Student: What surface does this minibinder cover on its target, a ferritin/DPS domain-containing protein from Leptolyngbya ectocarpi?

The target sequence is: MNGIKSMSNLSTLINGLIRVLASIVVLRAKVRCFIWSLGVSPKSMLKSLLDGDHHLLDHISDDLAEAINKRGGTIPCHYSQLLKLSSISEEEPSITAPKSVMDQLLADHQQVVRDLDFLIILLQQDNDQPIERLLQNLLERVNSGMLNLNQAISILNIQ

The 64-residue starting binder is: DAERRLRRKLRRALAEFFRQIDRRRELNGDDDDDDDAVIALKFNAFIRQFQEENAPLVRRVFGR

Structure prediction before any mutation:
Amino acid sequence: MNGIKSMSNLSTLINGLIRVLASIVVLRAKVRCFIWSLGVSPKSMLKSLLDGDHHLLDHISDDLAEAINKRGGTIPCHYSQLLKLSSISEEEPSITAPKSVMDQLLADHQQVVRDLDFLIILLQQDNDQPIERLLQNLLERVNSGMLNLNQAISILNIQ
Amino acid sequence: DAERRLRRKLRRALAEFFRQIDRRRELNGDDDDDDDAVIALKFNAFIRQFQEENAPLVRRVFGR
């Protein structure tokens, strides 16, 4: 009982965290690519809001990696592996309409929120307070990033 | 109650997922011993399938 249950719970935790980590890595790259594609107005409030979100995602990925390492998990080291594990799909090679890209990025953040919510449910039976606090904190931080994106969308609609 | 029902369904599905991994190892011996990368991919597929099969319940619990 204890050995089988413990291995199943630990594998669920590690693989759930890896799935979220992979998704955050892909999403962070998509946000960065969009920042690069904006071009001629580098000092705009829009760039500042997107930089803020990118930095937030970067810190989230570090916290996820640390949590995986502490529990004996193996961090995927190749982007090809991360892309396969991610719930976030890659964008097309070219970026044409800024609002369409922003809407897609917002939807991608919402997918990460769904992944975190689902992982919380997966782990409730473990009654692991530190992991529960981490996941709730990550959820709050992703939601904060979506606030940055909503502000950026508002700026685009005015311009 | 919807959250309790989702947890029950998920626990049952998770147990079956790991049981199938264990059964494959018993039938095929050492060379069916998946590495961590393969297990992560199988887990990802399991999560997607579970969410698709239980979409109304998942939506009710999370409002999504």

Tutor: It covers a mostly helical surface. The target offers a hydrophobic patch at Phe118, Ile121 and Leu122, a stretch of small or polar residues from Ser8 to Gly16, and a region around Arg19 and Leu85. Two binder helices lie across these. Structures and outcomes alike are computed rather than measured, with each binding change reflecting how a model rates that mutant's predicted interface.

Student: What does Phe43→Met do to the starting binder?

Tutor: Phe43, in the binder's second helix, rests against the target's Thr12, Asn15 and Gly16. With methionine, predicted affinity decreases, and the start remains our baseline. The mutant cannot be placed reliably, but glycine leaves room on a helix surface, and a flat ring may fill it better than a flexible chain.

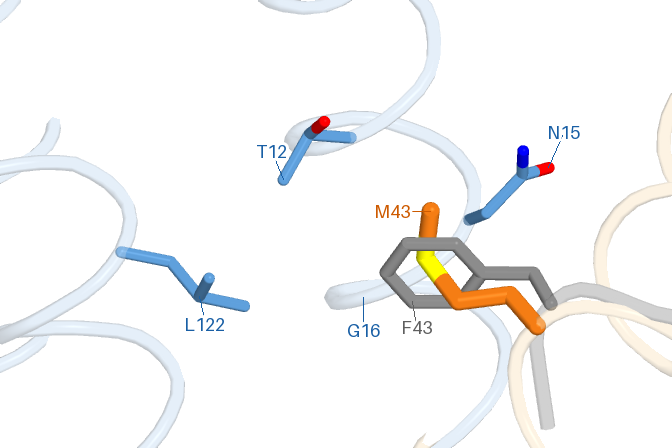
Phe43→Met near the target's Thr12, Asn15 and Gly16, with the old side chain gray, the new one orange and target residues blue. Here and below, any dashes link polar atoms that lie close in one sampled model; some don't hold up in repeat predictions, and the text doesn't count them.

Student: And Arg11→Asn, Phe18→Asn and Ala40→Val together?

Tutor: In the first helix, Arg11 grazes the target's Gln125 and Phe18 lies on its Ser8 and Ser11. Ala40, in the second, brushes its Asn15 and Leu85. This is a poorer predicted binder. With no dependable structure, the cause stays open.

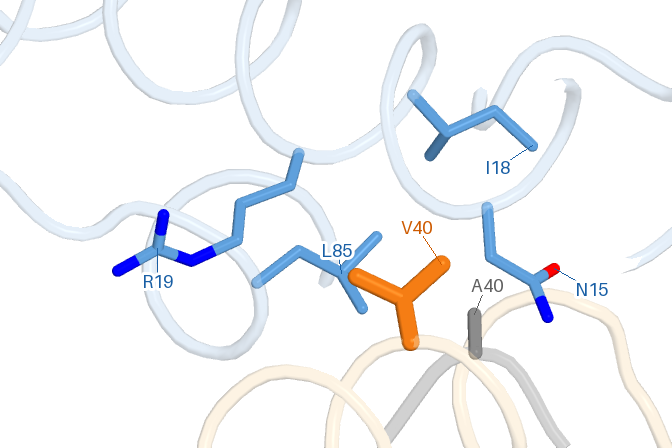
Ala40→Val beside the target's Asn15, Ile18, Arg19 and Leu85.

Student: What about Leu14→Ile with Phe18→Ser?

Tutor: Leu14, in the first helix, touches the target's Thr12 and Leu122, while Phe18 covers those serines. Predicted affinity is essentially unchanged, so the baseline stays. Ile14 retains only Leu122, and Ser18 has no lasting partner, suggesting that the ring at position 18 is dispensable.

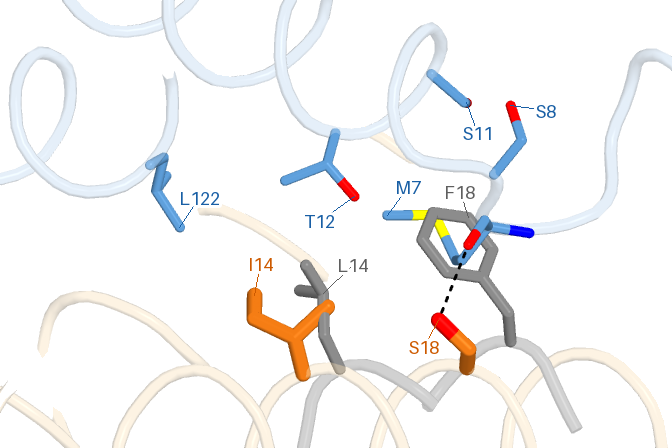
Leu14→Ile and Phe18→Ser with the target's Ser8, Ser11, Thr12 and Leu122.

Student: How does Phe43→Ile fare?

Tutor: It swaps the ring over the target's Thr12, Asn15 and Gly16 for a branched chain. Predicted affinity decreases, and no clear binding arrangement emerges. Being hydrophobic is apparently not enough here.

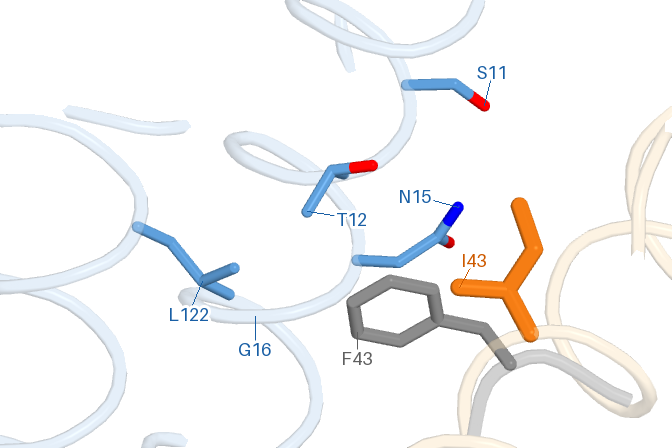
Phe43→Ile near the target's Thr12, Asn15 and Gly16.

Student: What happens with Ala37→Leu?

Tutor: Ala37, in the second helix, has no consistent contact with the target. The mutant is a better predicted binder and becomes the baseline. Leu37 reaches the target's Gln81, and the binder's Asn44 now nestles against the target's Leu85. The longer side chain probably covers surface that alanine cannot reach, steadying this end of the helix.

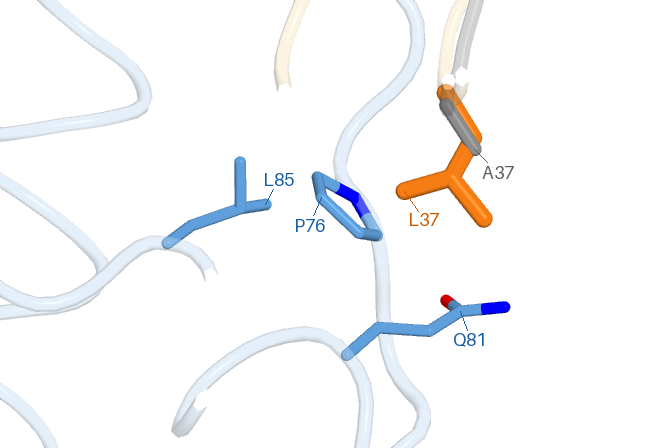
Ala37→Leu with the target's Pro76, Gln81 and Leu85.

Student: With Leu37 in place, what about Asn44→Asp and Gln51→Asp?

Tutor: Both are in the second helix. Asn44 touches the target's Leu85 and hydrogen-bonds to that residue's backbone and to Arg19, while Gln51 lies against the target's Phe118. Predicted affinity decreases, so neither is kept. Asp44 forms a salt bridge with Arg19 but loses the backbone bond, and Asp51 scarcely reaches Phe118. Aspartate lacks asparagine's hydrogen-bond donor, and the new charge pairing may not repay these losses.

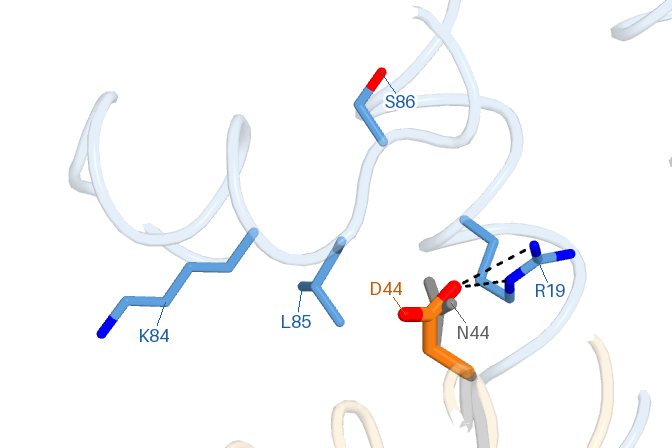
Asn44→Asp among the target's Arg19, Lys84, Leu85 and Ser86.

Student: And Leu10→Gln, Gln51→Met and Val61→Glu?

Tutor: Leu10, in the first helix, sits on the target's Phe118 and Leu122. Gln51 also meets Phe118, and Val61, late in the second helix, skims Ile121. Predicted affinity decreases sharply, and the binder's placement is uncertain. Polar and charged groups at the hydrophobic patch are a plausible cause, though no single replacement can be blamed.

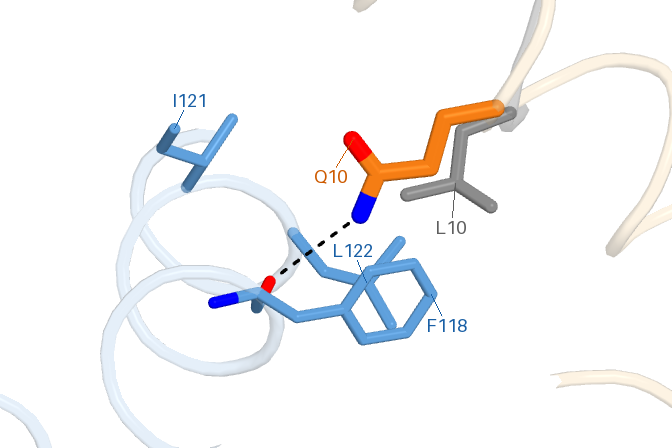
Leu10→Gln beside the target's Phe118, Ile121 and Leu122.

Student: What does Ile39→Thr do?

Tutor: Ile39, in the second helix, only brushes the target's Ser11 and Asn15. Threonine makes a poorer predicted binder. It touches the same residues just as lightly, so the contacts do not explain this.

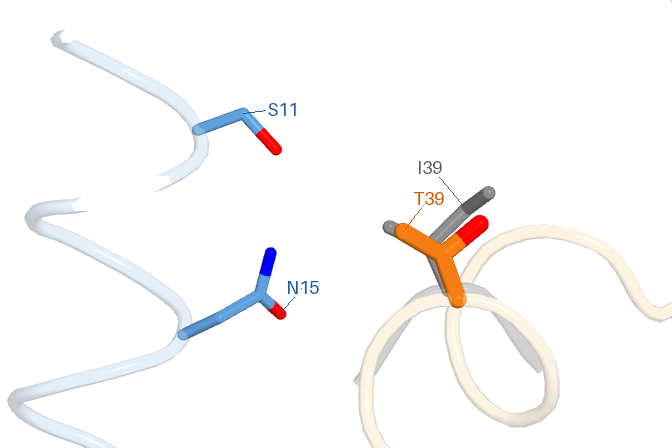
Ile39→Thr next to the target's Ser11 and Asn15.

Student: How about Asp22→Glu, Phe43→Leu and Asn44→Gln?

Tutor: Asp22, in the first helix, contacts the target's Ile4. Phe43 covers its Gly16 area, and Asn44 bonds to its Arg19 and Leu85. This is a much poorer predicted binder, without a trustworthy structure. Losing the ring and lengthening the hydrogen-bonding side chain could both contribute.

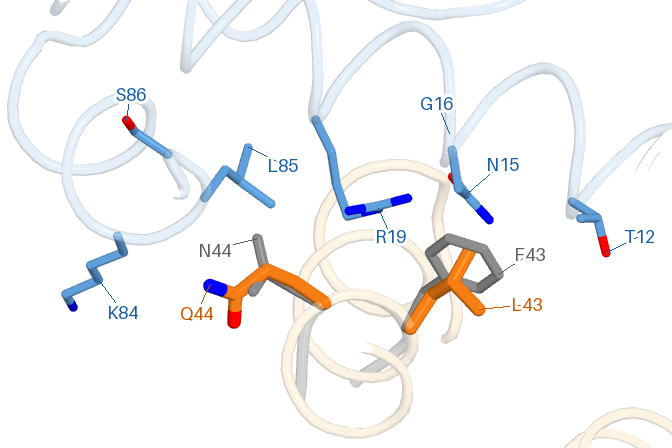
Phe43→Leu and Asn44→Gln with the target's Asn15, Gly16, Arg19 and Leu85.

Student: And Phe43→Ala by itself?

Tutor: That leaves a methyl group where the ring meets the target's Thr12, Asn15 and Gly16. The decrease in predicted affinity is large. The model finds no convincing fit, presumably because alanine leaves most of that space empty.

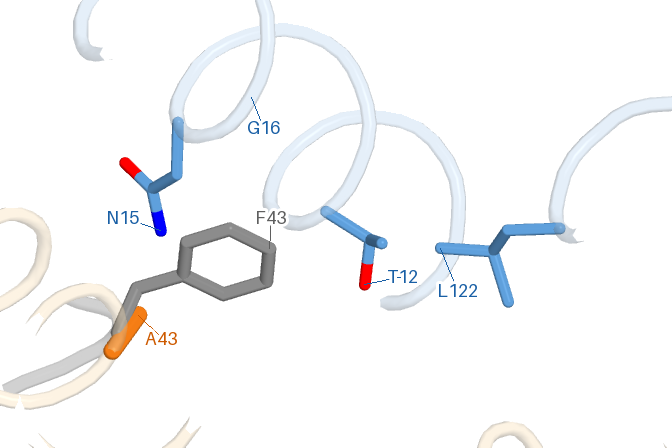
Phe43→Ala facing the target's Thr12, Asn15, Gly16 and Leu122.

Student: What about a polar residue there, Phe43→Ser?

Tutor: The ring's target partners do include the polar Thr12 and Asn15. Predicted affinity decreases steeply, again with no settled placement. A hydroxyl seems no substitute for broad packing, and both small residues fare worse than methionine or isoleucine do against the earlier baseline.

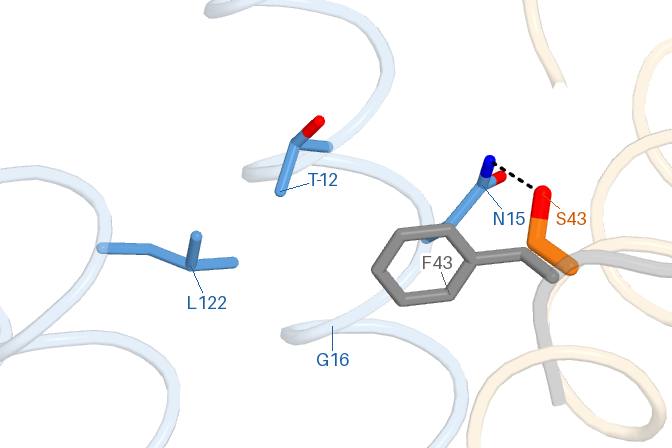
Phe43→Ser near the target's Thr12, Asn15 and Gly16.

Student: What comes of Glu3→Lys with Leu10→Phe?

Tutor: Glu3, early in the first helix, grazes the target's Ile121 and Gln124, and Leu10 rests on its Phe118 and Leu122. The pair gives a poorer predicted binder. Lys3 leans on Ile121, Phe10 keeps leucine's partners, and the binder's Arg11 gains a salt bridge to the target's Asp126. However, Phe43 loses touch with Gly16, so the added bulk may shift the binder at a cost elsewhere.

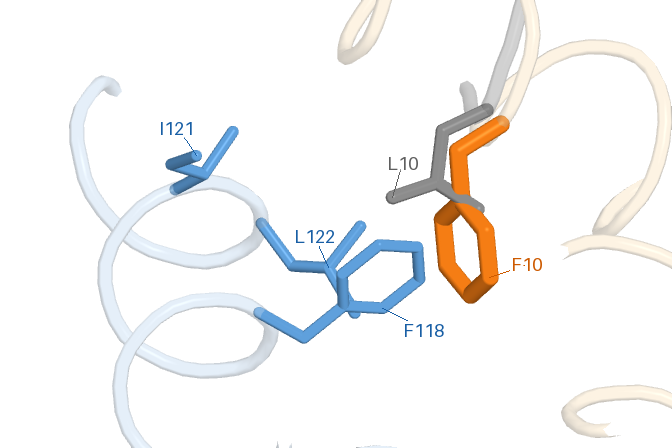
Leu10→Phe against the target's Phe118, Ile121 and Leu122.

Student: And Phe43→Thr with Asn44→Trp?

Tutor: The original neighbors span the target's Thr12, Asn15, Gly16, Arg19 and Leu85. Predicted affinity decreases greatly, and the complex is too uncertain to read. Ring loss at position 43 could suffice, though tryptophan may also crowd the site beside Arg19.

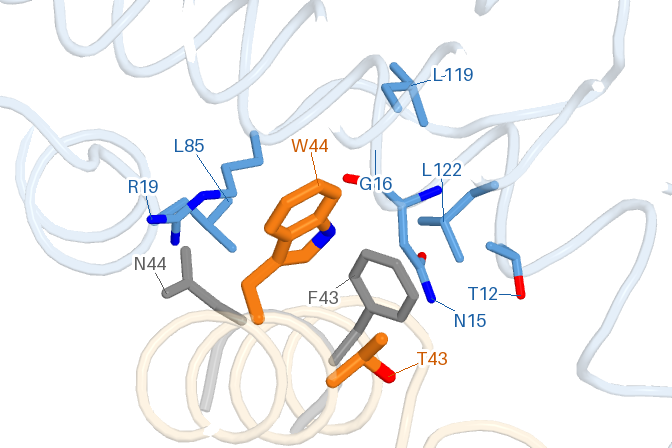
Phe43→Thr and Asn44→Trp with the target's Thr12, Gly16, Arg19 and Leu85.

Student: What about Phe18→Leu, Ile39→Tyr and Ile47→Tyr?

Tutor: Phe18 meets the target's Ser8 and Ser11, Ile39 skims its Ser11 and Asn15, and Ile47, in the second helix, lies along its Arg19. The mutant is a far poorer predicted binder and has no reliable orientation. Since position 18 tolerates serine in an earlier mutant, crowding by one or both tyrosines seems the likelier cause.

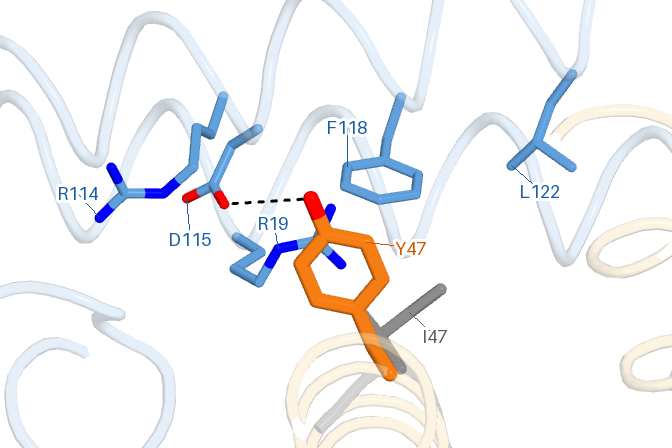
Ile47→Tyr among the target's Arg19, Asp115, Phe118 and Leu122.

Student: How do Phe18→Pro and Gln51→Glu fare?

Tutor: Phe18 covers the target's Ser8 and Ser11, and Gln51 touches its Phe118. Predicted affinity decreases markedly. Pro18 keeps only Ser8. Glu51 retains Phe118, forms a salt bridge with the target's Arg19 and hydrogen-bonds to its Gln111, but sits near its negative Asp115. The first helix also trades contacts, with Leu10 leaving Leu122 and Leu14 leaving Thr12. Proline may distort that helix, and charge repulsion may add to the cost.

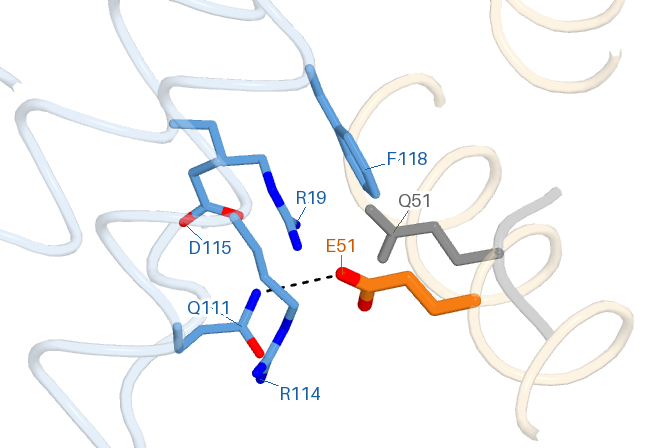
Gln51→Glu with the target's Arg19, Gln111, Asp115 and Phe118.

Student: And Leu10→Tyr, Val61→Phe and Phe62→Leu?

Tutor: Leu10 contacts the target's Phe118 and Leu122, Val61 brushes its Ile121, and Phe62, late in the second helix, covers its Asp117, Phe118 and Ile121. A much poorer predicted binder results. Its contacts cannot be trusted, but redistributing bulk may spoil the fit around the hydrophobic patch.

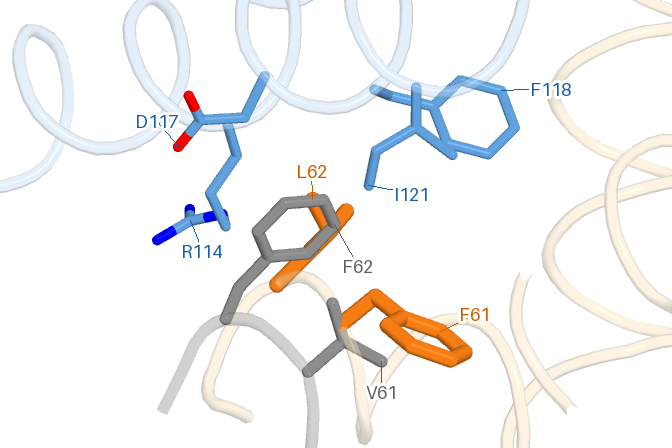
Val61→Phe and Phe62→Leu near the target's Asp117, Phe118 and Ile121.

Student: What about Asn44→Ser with Ile47→Met?

Tutor: Asn44 bonds to the target's Arg19 and Leu85 backbone, and Ile47 leans on Arg19. Predicted affinity increases greatly, and both replacements join Leu37 in the baseline. Ser44 preserves those bonds and adds a backbone hydrogen bond with Arg19, while Met47 spans Arg19 and Phe118. Elsewhere, the binder's Leu6 meets Phe118, and Gln51 hydrogen-bonds to the target's Gln111 and Asp115. A compact donor and a flexible hydrophobic chain may let the helix seat better, though their effects cannot be separated.

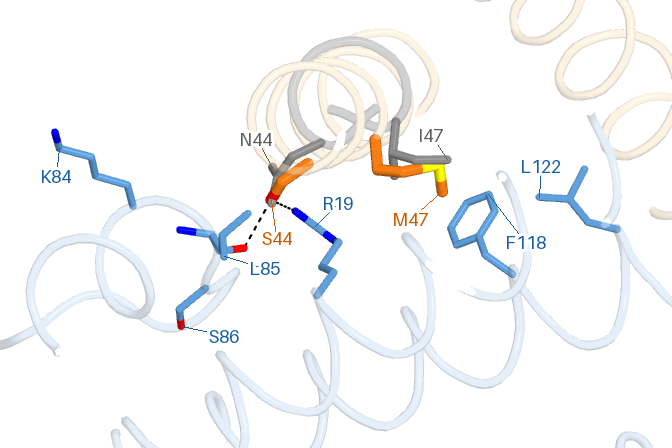
Asn44→Ser and Ile47→Met with the target's Arg19, Leu85 and Phe118.

Student: What do Asp1→Ser, Glu3→Arg and Val58→Ala do from there?

Tutor: Asp1, at the binder's tip, has no regular partner. Glu3 lightly touches the target's Ile121 and Gln124, and Val58, in the second helix, rests on its Phe118. This is a better predicted binder, and all three are kept. Ser1 stays free, Ala58 still meets Phe118, and Arg3 lies on Ile121 while hydrogen-bonding to Gln124. The binder's Leu6 gains Ile121 and its Arg7 gains Gln125, although Leu10 leaves Phe118. Arginine's long stem and polar tip plausibly suit this edge of the patch, but the credit belongs to the group.

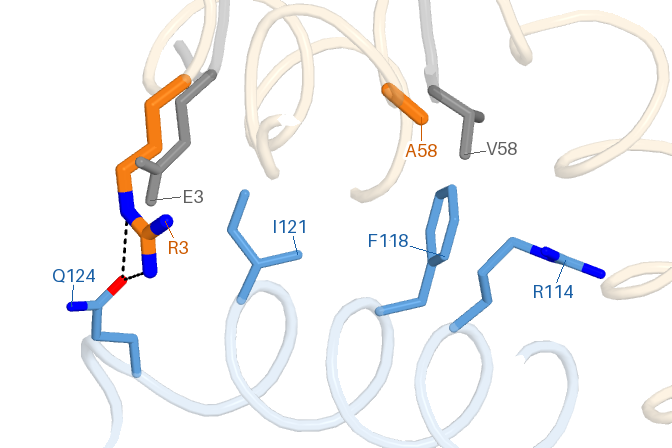
Glu3→Arg and Val58→Ala beside the target's Phe118, Ile121 and Gln124.

Student: Which design is best overall?

Tutor: That last mutant, a far better predicted binder than the start, with a confidently modelled interface. It carries Asp1→Ser, Glu3→Arg, Ala37→Leu, Asn44→Ser, Ile47→Met and Val58→Ala.

Its sequence is: SARRRLRRKLRRALAEFFRQIDRRRELNGDDDDDDDLVIALKFSAFMRQFQEENAPLARRVFGR

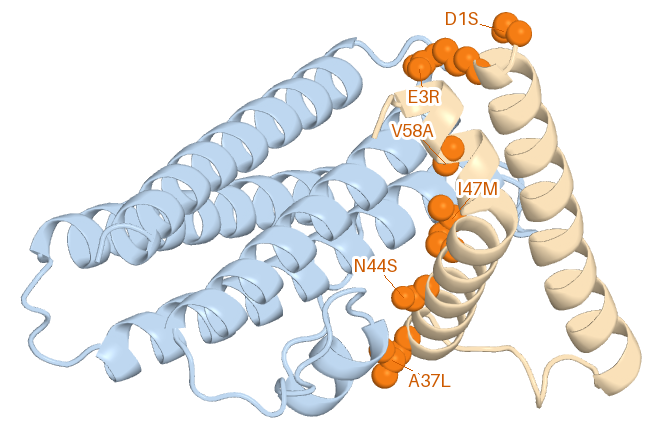
The whole final complex, with the target pale blue, the binder pale orange and side chains that differ from the start as orange spheres.

Student: So what does this target want from a binder?

Tutor: The predictions most clearly favor phenylalanine at binder position 43, over the target's Thr12, Asn15 and Gly16, and leucine rather than alanine at 37, reaching its Pro76 and Gln81. As a pair, they favor a small hydrogen-bonding residue at 44, between the target's Arg19 and Leu85, and a flexible hydrophobic one at 47, bridging Arg19 and Phe118.

The favored design surrounds the target's hydrophobic patch with binder residues Leu6, Leu10, Leu14, Phe50, Ala58 and Phe62. At the rim, neutral Gln51 bonds to the target's Gln111 and Asp115, while Arg3, Arg11 and Arg64 meet its Gln124, Asp126 and Asp117, respectively.

The predictions disfavor small or nonaromatic residues at 43 and threonine at 39. More tentatively, since these come from combined replacements, they argue against acidic residues at 44 or 51, large ones at 44, tyrosine at 47, polar or aromatic residues at 10, and proline in the first helix. A new salt bridge does not ensure higher predicted affinity when packing or hydrogen bonds are lost along with it.